Engineer: The binder covers a patch of loops and adjoining strands, rich in glycine, serine and threonine, on a DUF3060 domain-containing protein from Pseudomonas.

The target sequence is: MKHGMKMAGMVLAVMVGAAQAQTTELDGIGVSRDVPCNGQDVSISGNGNRFRLSGGCGQVLVHGSEHIIELGDASRVEITGVGNQVQAGRINQLDVSSTGHRVKATLRGEAERPAQVMVYGAENILTLGFEGPAQVDISGTGQQLDWRGDEPKISTSGIDHRIERH

The starting design, a three-helix minibinder of 80 residues, is: SYAKAYEEYKIGLSGEEQKKEETKLDLLEIIDELDDISLELEKIQRNPKSSKEAKDIAFITATIIQAIMLLLLEIVKELD

Computed backbone of the complex, before any changes:
């Protein structure tokens, strides 16, 4: 019985290390797959892929061109490249860079940890719902934000942005 | 000779489609390289240690690169 605490401690350390090390990498050209997140981080690259991510995800990174990504809840979504379409459930952070993306998501935040949205680049189109406090920073050129729900704090820089509440 | 013509006809059909797909992949690689540059320029713009001149040049350069990326993507779509 005295060795049970050592074995329990070793088991906990192994389980914690394995959970933190996992990133699912998805790559391809024109691939269509349904993939479970199971709480893990996901990194997507390539071109023209269609992925449906089931379960809850950690961080989801979308890089490349013309991906069509559907996911449920996640902690963070980051999008780079060109012309990607991403639809998410409830997330806490959204980072959009470069150009021509179309994003739908619900941003969920709390007073001590508001949701964060950062948009750079050009010609990105965001349709966002807000649940709780959020901060939105929009920069670059020609960004479009359609939003609803709780009112976020919105800062803008650059030119030709359109921001509409629905 | 019909046998020879049939073999050349069969190769021609496969070869033309392969060239089209290779062109699309080449364009997508160029777009990806441009995106890498665009992302580095965005980092310069965000960095508080960057001079005003560096930020202005990075903004102008990124704007041009992003326009080229959109144009190249439209060309890729026309090859589909």
């Amino acid at each position: 019985m005295k060795h049970g605490m050592k074995m329990a401690g070793m088991v906990l350390a192994v389980m914690v290390g394995a959970a933190q090390a996992q990133t699912t990498e998805l790559d391809g050209i024109g691939v269509s797959r349904d993939v479970p997140c199971n709480g893990q981080d996901v990194s997507i690259s390539g071109n023209g892929n269609r992925f449906r991510l089931s379960g809850g995800c950690g961080q989801v990174l979308v890089h490349g061109s013309e991906h069509i990504i559907e996911l449920g809840d996640a902690s963070r979504v980051e999008i780079t490249g060109v012309g990607n379409q991403v639809q998410a459930g409830r997330i806490n952070q959204l980072d959009v860079s470069s150009t021509g993306h179309r994003v739908k998501a619900t941003l969920r935040g709390e007073a001590e940890r508001p949701a964060q949205v950062m948009v750079y680049g050009a010609e990105n189109i965001l349709t966002l719902g807000f649940e709780g406090p959020a901060q939105v920073d929009i920069s670059g050129t020609g960004q479009q934000l359609d939003w609803r729900g709780d009112e976020p704090k919105i800062s803008t820089s650059g030119i030709d942005h359109r921001i509409e509440r629905h | 000779s019909y046998a020879k013509a049939y073999e050349e006809y069969k190769i021609g059909l496969s070869g033309e489609e392969q060239k089209k797909e290779e062109t699309k992949l080449d364009l997508l690689e160029i777009i990806d390289e441009l995106d890498d540059i665009s992302l580095e320029l965005e980092k310069i713009q965000r960095n508080p240690k960057s001079s005003k001149e560096a930020k202005d040049i990075a903004f102008i350069t990124a704007t041009i690169i992003q326009a080229i990326m959109l144009l190249l993507l439209e060309i890729v779509k026309e090859l589909d």

Analyst: Helices 2 and 3 make its main contacts. Nothing here comes from an assay, since the structures and all effects on binding are model predictions.

Engineer: The first trial changes binder leucine 73 to asparagine, on helix 3. What happens?

Analyst: Predicted affinity rises sharply. Leu73 rests against target Glu66 and Val82. Asn73 keeps both contacts and adds a hydrogen bond to Glu66, suggesting that a small amide suits the neighboring carboxylate better than a hydrocarbon does. This becomes the working design, the basis for comparison until another overtakes it.

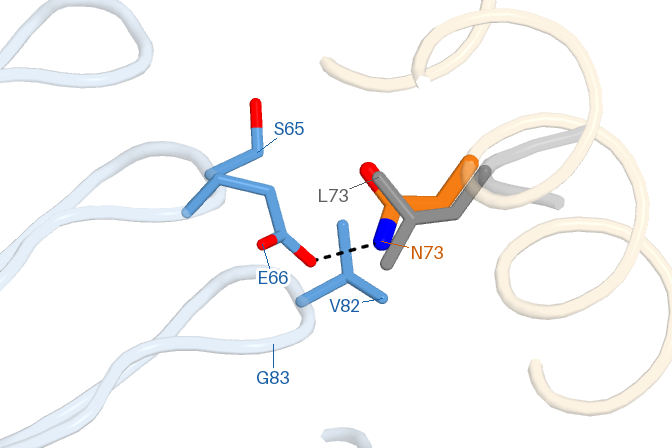
Leucine 73 to asparagine, with the old side chain gray, the new one orange, and target Ser65, Glu66, Val82 and Gly83 blue. These views use one predicted model apiece and draw its polar contacts as dashes; a bond that most other predictions lack is treated as absent in the text.

Engineer: What about leucine 28 to serine, aspartate 35 to threonine and asparagine 73 to isoleucine?

Analyst: That comes out far behind in the prediction. The original residues touch target Asn47 and hydrogen-bond to target Gly81, Ser98 and Glu66. The variant cannot be placed reliably on the target, so its contacts are unknown and no single replacement takes the blame.

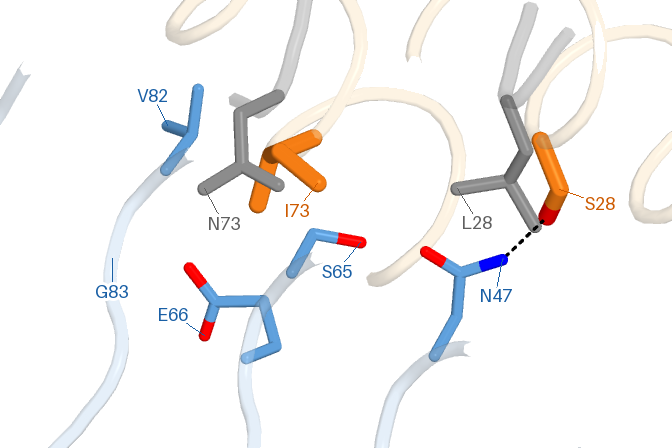
Asparagine 73 to isoleucine and leucine 28 to serine, with target Asn47, Glu66 and Val82.

Engineer: And serine 38 to tyrosine with lysine 77 to asparagine?

Analyst: The calculation strongly disfavors the pair. On helix 2, Ser38 only grazes target Ser98, whereas Tyr38 presses against Ser98 and Gly121. On helix 3, the shorter Asn77 nearly loses target Glu66. The binder also shifts, perhaps to accommodate the ring.

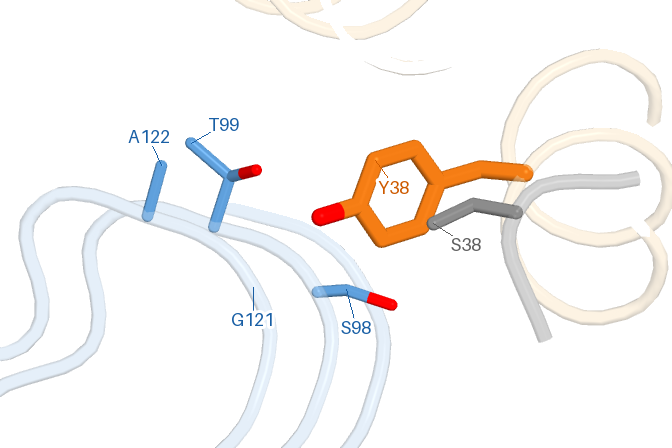
Serine 38 to tyrosine, with target Ser98, Thr99 and Gly121.

Engineer: How do tyrosine 9 to arginine and glutamate 21 to leucine fare?

Analyst: They are predicted to boost binding, and both join the working design. On helix 1, Tyr9 has no lasting contact, but Arg9 lies against target Ile29 and hydrogen-bonds to its backbone. Position 21 makes no stable contact either way. Arginine seems the likelier contributor, though this trial cannot separate them.

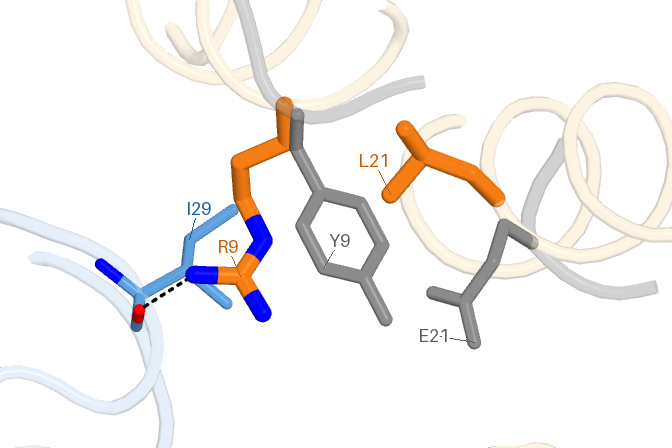
Tyrosine 9 to arginine and glutamate 21 to leucine, with target Ile29.

Engineer: What comes of leucine 25 to phenylalanine and lysine 77 to tyrosine?

Analyst: Predicted affinity falls. Phe25, on helix 2, settles against target Ile29, which leucine only brushes, but Tyr77 loses the contact with target Glu66. Removing a positive charge beside that acid may cost more than the ring adds.

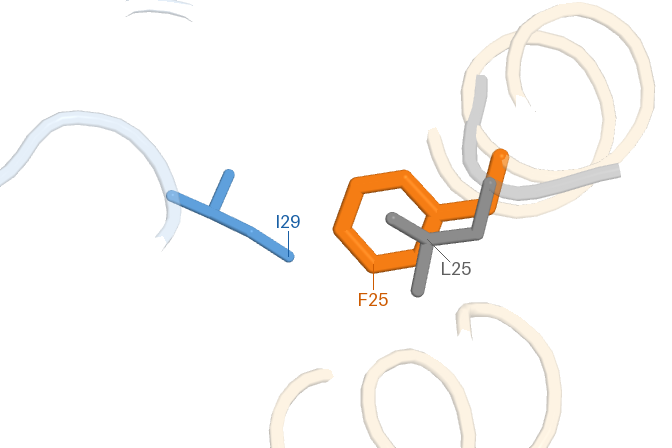
Leucine 25 to phenylalanine, with target Ile29.

Engineer: And arginine 9 to tyrosine with glutamate 42 to leucine?

Analyst: This is predicted to diminish binding greatly. Glu42, on helix 2, hydrogen-bonds to target Ser97 and the backbones of Ser98 and Gly121. Leucine's side chain cannot do that, and keeps only the contact with target Tyr120. Tyr9 also gives up the bond to target Ile29, so both sites plausibly suffer.

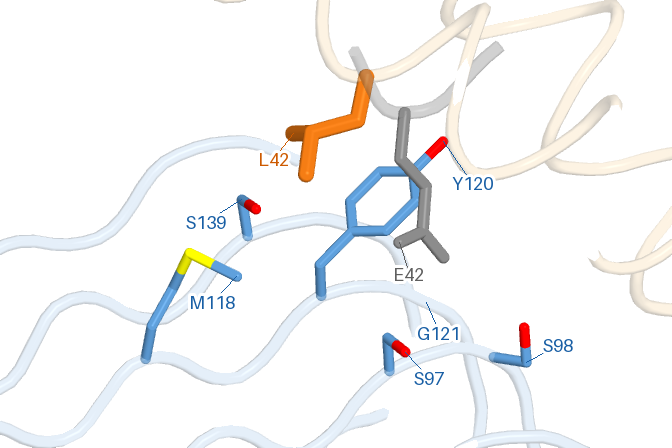
Glutamate 42 to leucine, with target Ser97, Ser98, Tyr120 and Gly121.

Engineer: What about glutamate 22 to lysine, leucine 25 to phenylalanine and glutamine 66 to tyrosine?

Analyst: The set comes out ahead in the prediction, and all three are carried forward. Binder Tyr66, on helix 3, covers target Thr99, Gly121 and Ala122 as glutamine does, and also reaches Ser98. A broad ring may lie well over such small residues. Phe25 again meets target Ile29, binder Ser38 gains a hydrogen bond to target Ser98, and position 22 stays out of steady contact. The credit cannot be divided.

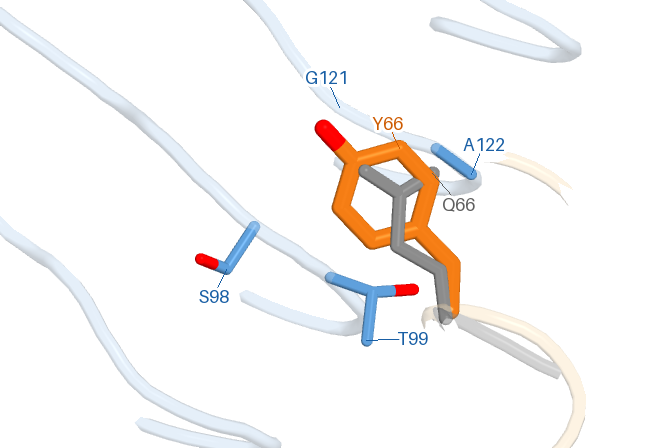
Glutamine 66 to tyrosine, with target Ser98, Thr99, Gly121 and Ala122.

Engineer: What does alanine 5 to tyrosine do alone?

Analyst: Predicted affinity holds about level, so alanine stays. Ala5, on helix 1, skims target Ile29, while Tyr5 lies against Gly28 and Ile29 and hydrogen-bonds to target Asp27 and the Gly28 backbone. The contacts do not explain the lack of gain.

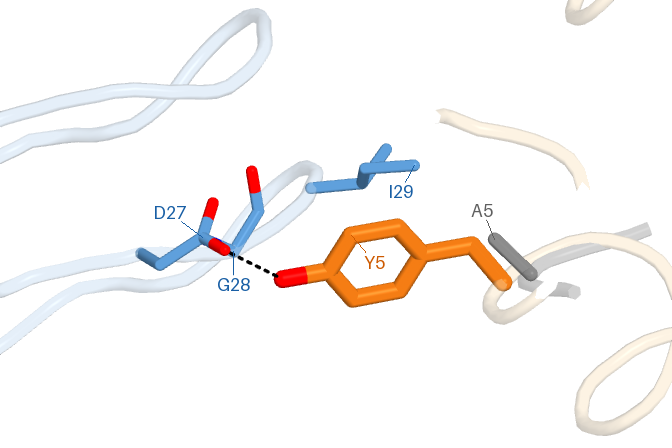
Alanine 5 to tyrosine, with target Asp27, Gly28 and Ile29.

Engineer: And tyrosine 66 to phenylalanine with asparagine 73 to leucine?

Analyst: The calculation disfavors them. Phe66 keeps tyrosine's contacts and adds target Tyr120, but Leu73 loses the hydrogen bond to target Glu66. Binder Glu42 also loses its bond to the target's Ser98 backbone. Those polar losses may explain the decline.

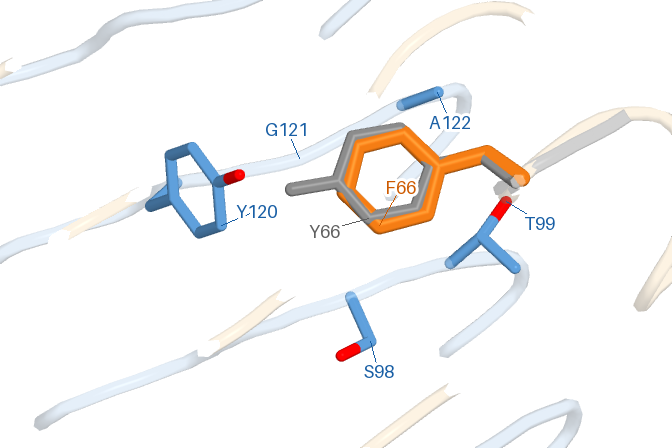
Tyrosine 66 to phenylalanine, with target Ser98, Thr99, Tyr120 and Gly121.

Engineer: How about glutamate 42 to arginine and tyrosine 66 to leucine?

Analyst: They come out roughly even in the prediction, and neither is kept. Arg42 retains the hydrogen bond to target Ser97 and the contact with Tyr120, trading the Ser98 backbone bond for a salt bridge to target Asp95. Leu66 covers the same residues as tyrosine. Position 42 may depend more on hydrogen bonding than on a particular charge.

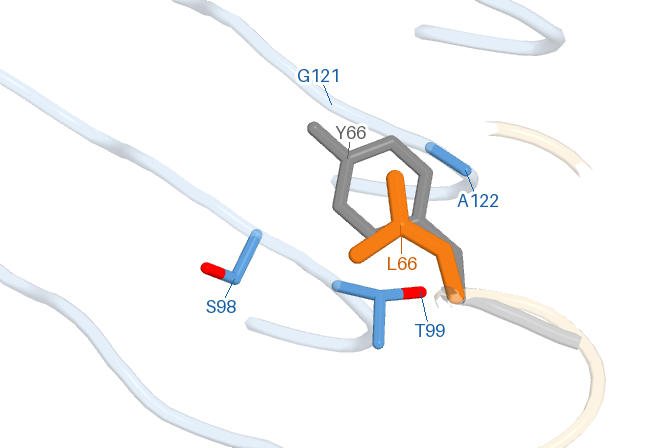
Tyrosine 66 to leucine, with target Ser98, Thr99, Gly121 and Ala122.

Engineer: What follows from leucine 28 to tryptophan, glutamine 45 to leucine and tyrosine 66 to aspartate?

Analyst: Predicted affinity falls steeply. Trp28 keeps target Asn47 and adds Ile29, while position 45 has no stable contact before or after. Binder Asp66 loses target Ser98 and Gly121, and binder Ser38 and Glu42 lose their bonds to Ser98. A short, charged side chain may be a poor cover for this uncharged patch, although it is not isolated here.

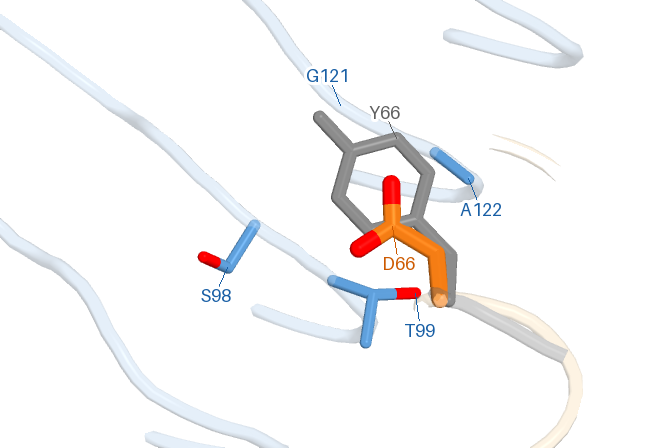
Tyrosine 66 to aspartate, with target Ser98, Thr99, Gly121 and Ala122.

Engineer: And glutamate 42 to arginine, leucine 70 to arginine and asparagine 73 to leucine?

Analyst: The calculation has no clear preference, so the working design stands. Arg42 again pairs with target Asp95. Arg70 keeps leucine's contact with target Thr99, adds a hydrogen bond to it and reaches Glu123. These gains may offset what target Glu66 loses: its hydrogen bond with binder Asn73 and its salt bridge with binder Lys77.

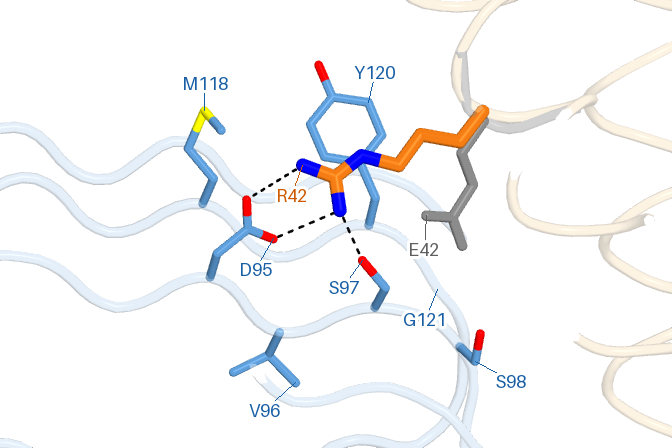
Glutamate 42 to arginine, with target Asp95, Ser97 and Tyr120.

Engineer: What about aspartate 32 to leucine with aspartate 35 to proline?

Analyst: That variant lands far behind in the prediction. Asp32 has only a glancing contact with target Gly64 to lose, but Asp35 hydrogen-bonds to target Ser98 and the Gly81 backbone. Proline makes neither bond and may distort helix 2, which would fit binder Leu39 losing target Thr80 and binder Glu42 losing its bond to target Ser97.

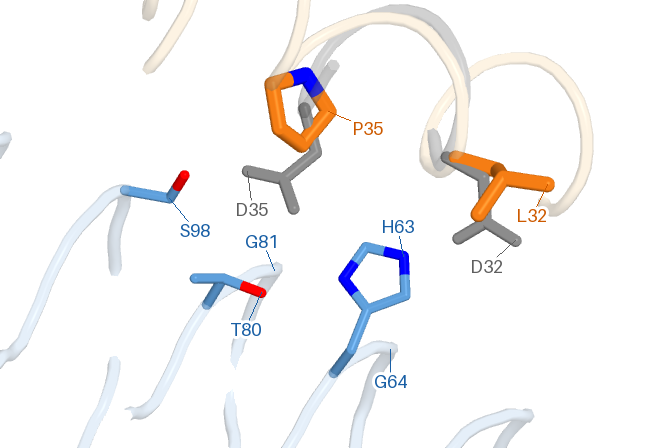
Aspartate 35 to proline and aspartate 32 to leucine, with target Gly64, Thr80, Gly81 and Ser98.

Engineer: How do lysine 52 to glutamate and tyrosine 66 to leucine compare?

Analyst: Predicted binding is about unchanged, and neither replacement is adopted. Position 52 has no steady partner on the target, and Leu66 again matches tyrosine's contacts with target Ser98, Thr99, Gly121 and Ala122. An aromatic ring seems optional there.

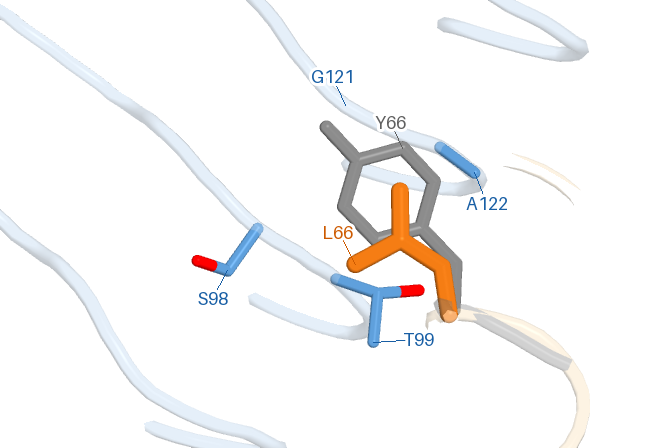
Tyrosine 66 to leucine, beside target Ser98, Thr99, Gly121 and Ala122.

Engineer: And arginine 9 to lysine by itself?

Analyst: It roughly ties in the prediction, so arginine remains. Lys9 still lies against target Ile29 but lacks the backbone hydrogen bond, suggesting that this bond contributes little.

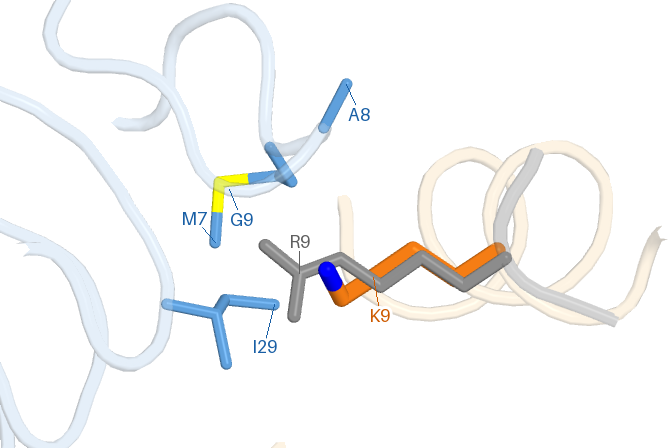
Arginine 9 to lysine, with the old binder laid onto the new pose and target Met7, Ala8, Gly9 and Ile29 drawn.

Engineer: What about leucine 39 to histidine with asparagine 73 to tyrosine?

Analyst: The pair is predicted to diminish binding substantially. His39 touches target Thr80 as leucine does, and Tyr73 keeps asparagine's contacts, including the hydrogen bond, while adding target Ser65. However, binder Lys77 loses its salt bridge to target Glu66, and binder Glu42 its bond to the target's Ser98 backbone. Tyrosine may crowd the lysine, or the more polar histidine may suit Thr80 poorly.

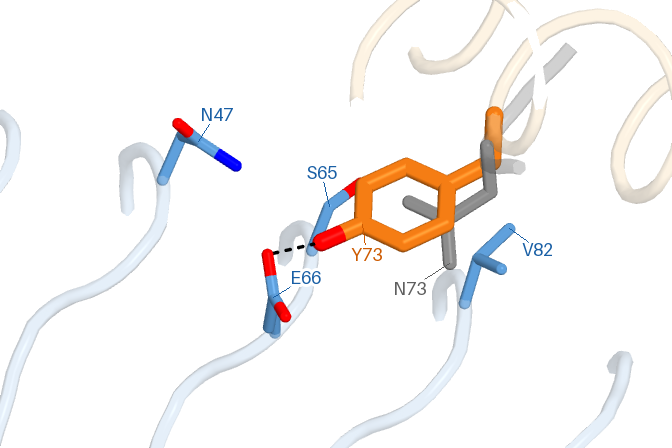
Asparagine 73 to tyrosine, with target Asn47, Ser65, Glu66 and Val82.

Engineer: Which design is best overall?

Analyst: The working design carrying Arg9, Leu21, Lys22, Phe25, Tyr66 and Asn73. It comes out far ahead of the start in the prediction, with a confidently modelled interface.

Its sequence is: SYAKAYEERKIGLSGEEQKKLKTKFDLLEIIDELDDISLELEKIQRNPKSSKEAKDIAFITATIIYAIMLLLNEIVKELD

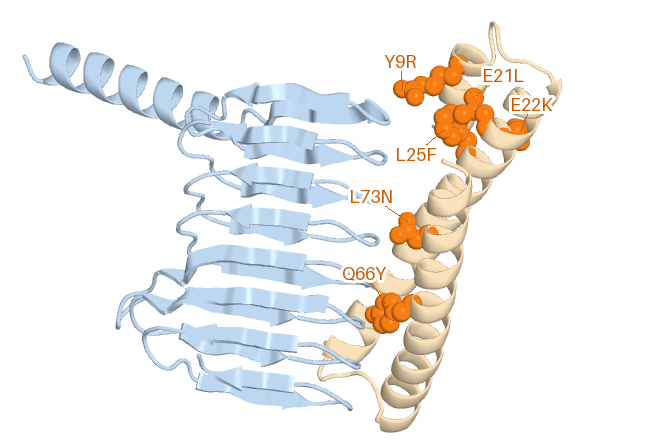
The final complex, with the target pale blue, the binder pale orange and side chains that differ from the start as orange spheres.

Engineer: So what does this target want from a binder?

Analyst: On helix 2, the predictions favor hydrogen-bonding side chains: Asp35 for target Gly81 and Ser98, and glutamate or perhaps arginine at 42 for target Ser97. Binder Leu28 and Leu39 lie alongside, against target Asn47 and Thr80.

On helix 3, they favor a small amide at 73, the clearest single gain, together with a positive Lys77, both facing target Glu66. Binder position 66 appears to suit a sizeable uncharged residue, such as tyrosine or leucine, over target Thr99 and Gly121. At target Ile29, they favor a long arginine or lysine from binder position 9, with Phe25 as a possible help.

The calculation disfavors combinations that put proline or threonine at binder position 35, leucine at 42, aspartate at 66 or tyrosine at 38 or 73, or that remove Lys77. Each of those comes with other replacements, so the individual warnings remain inferences.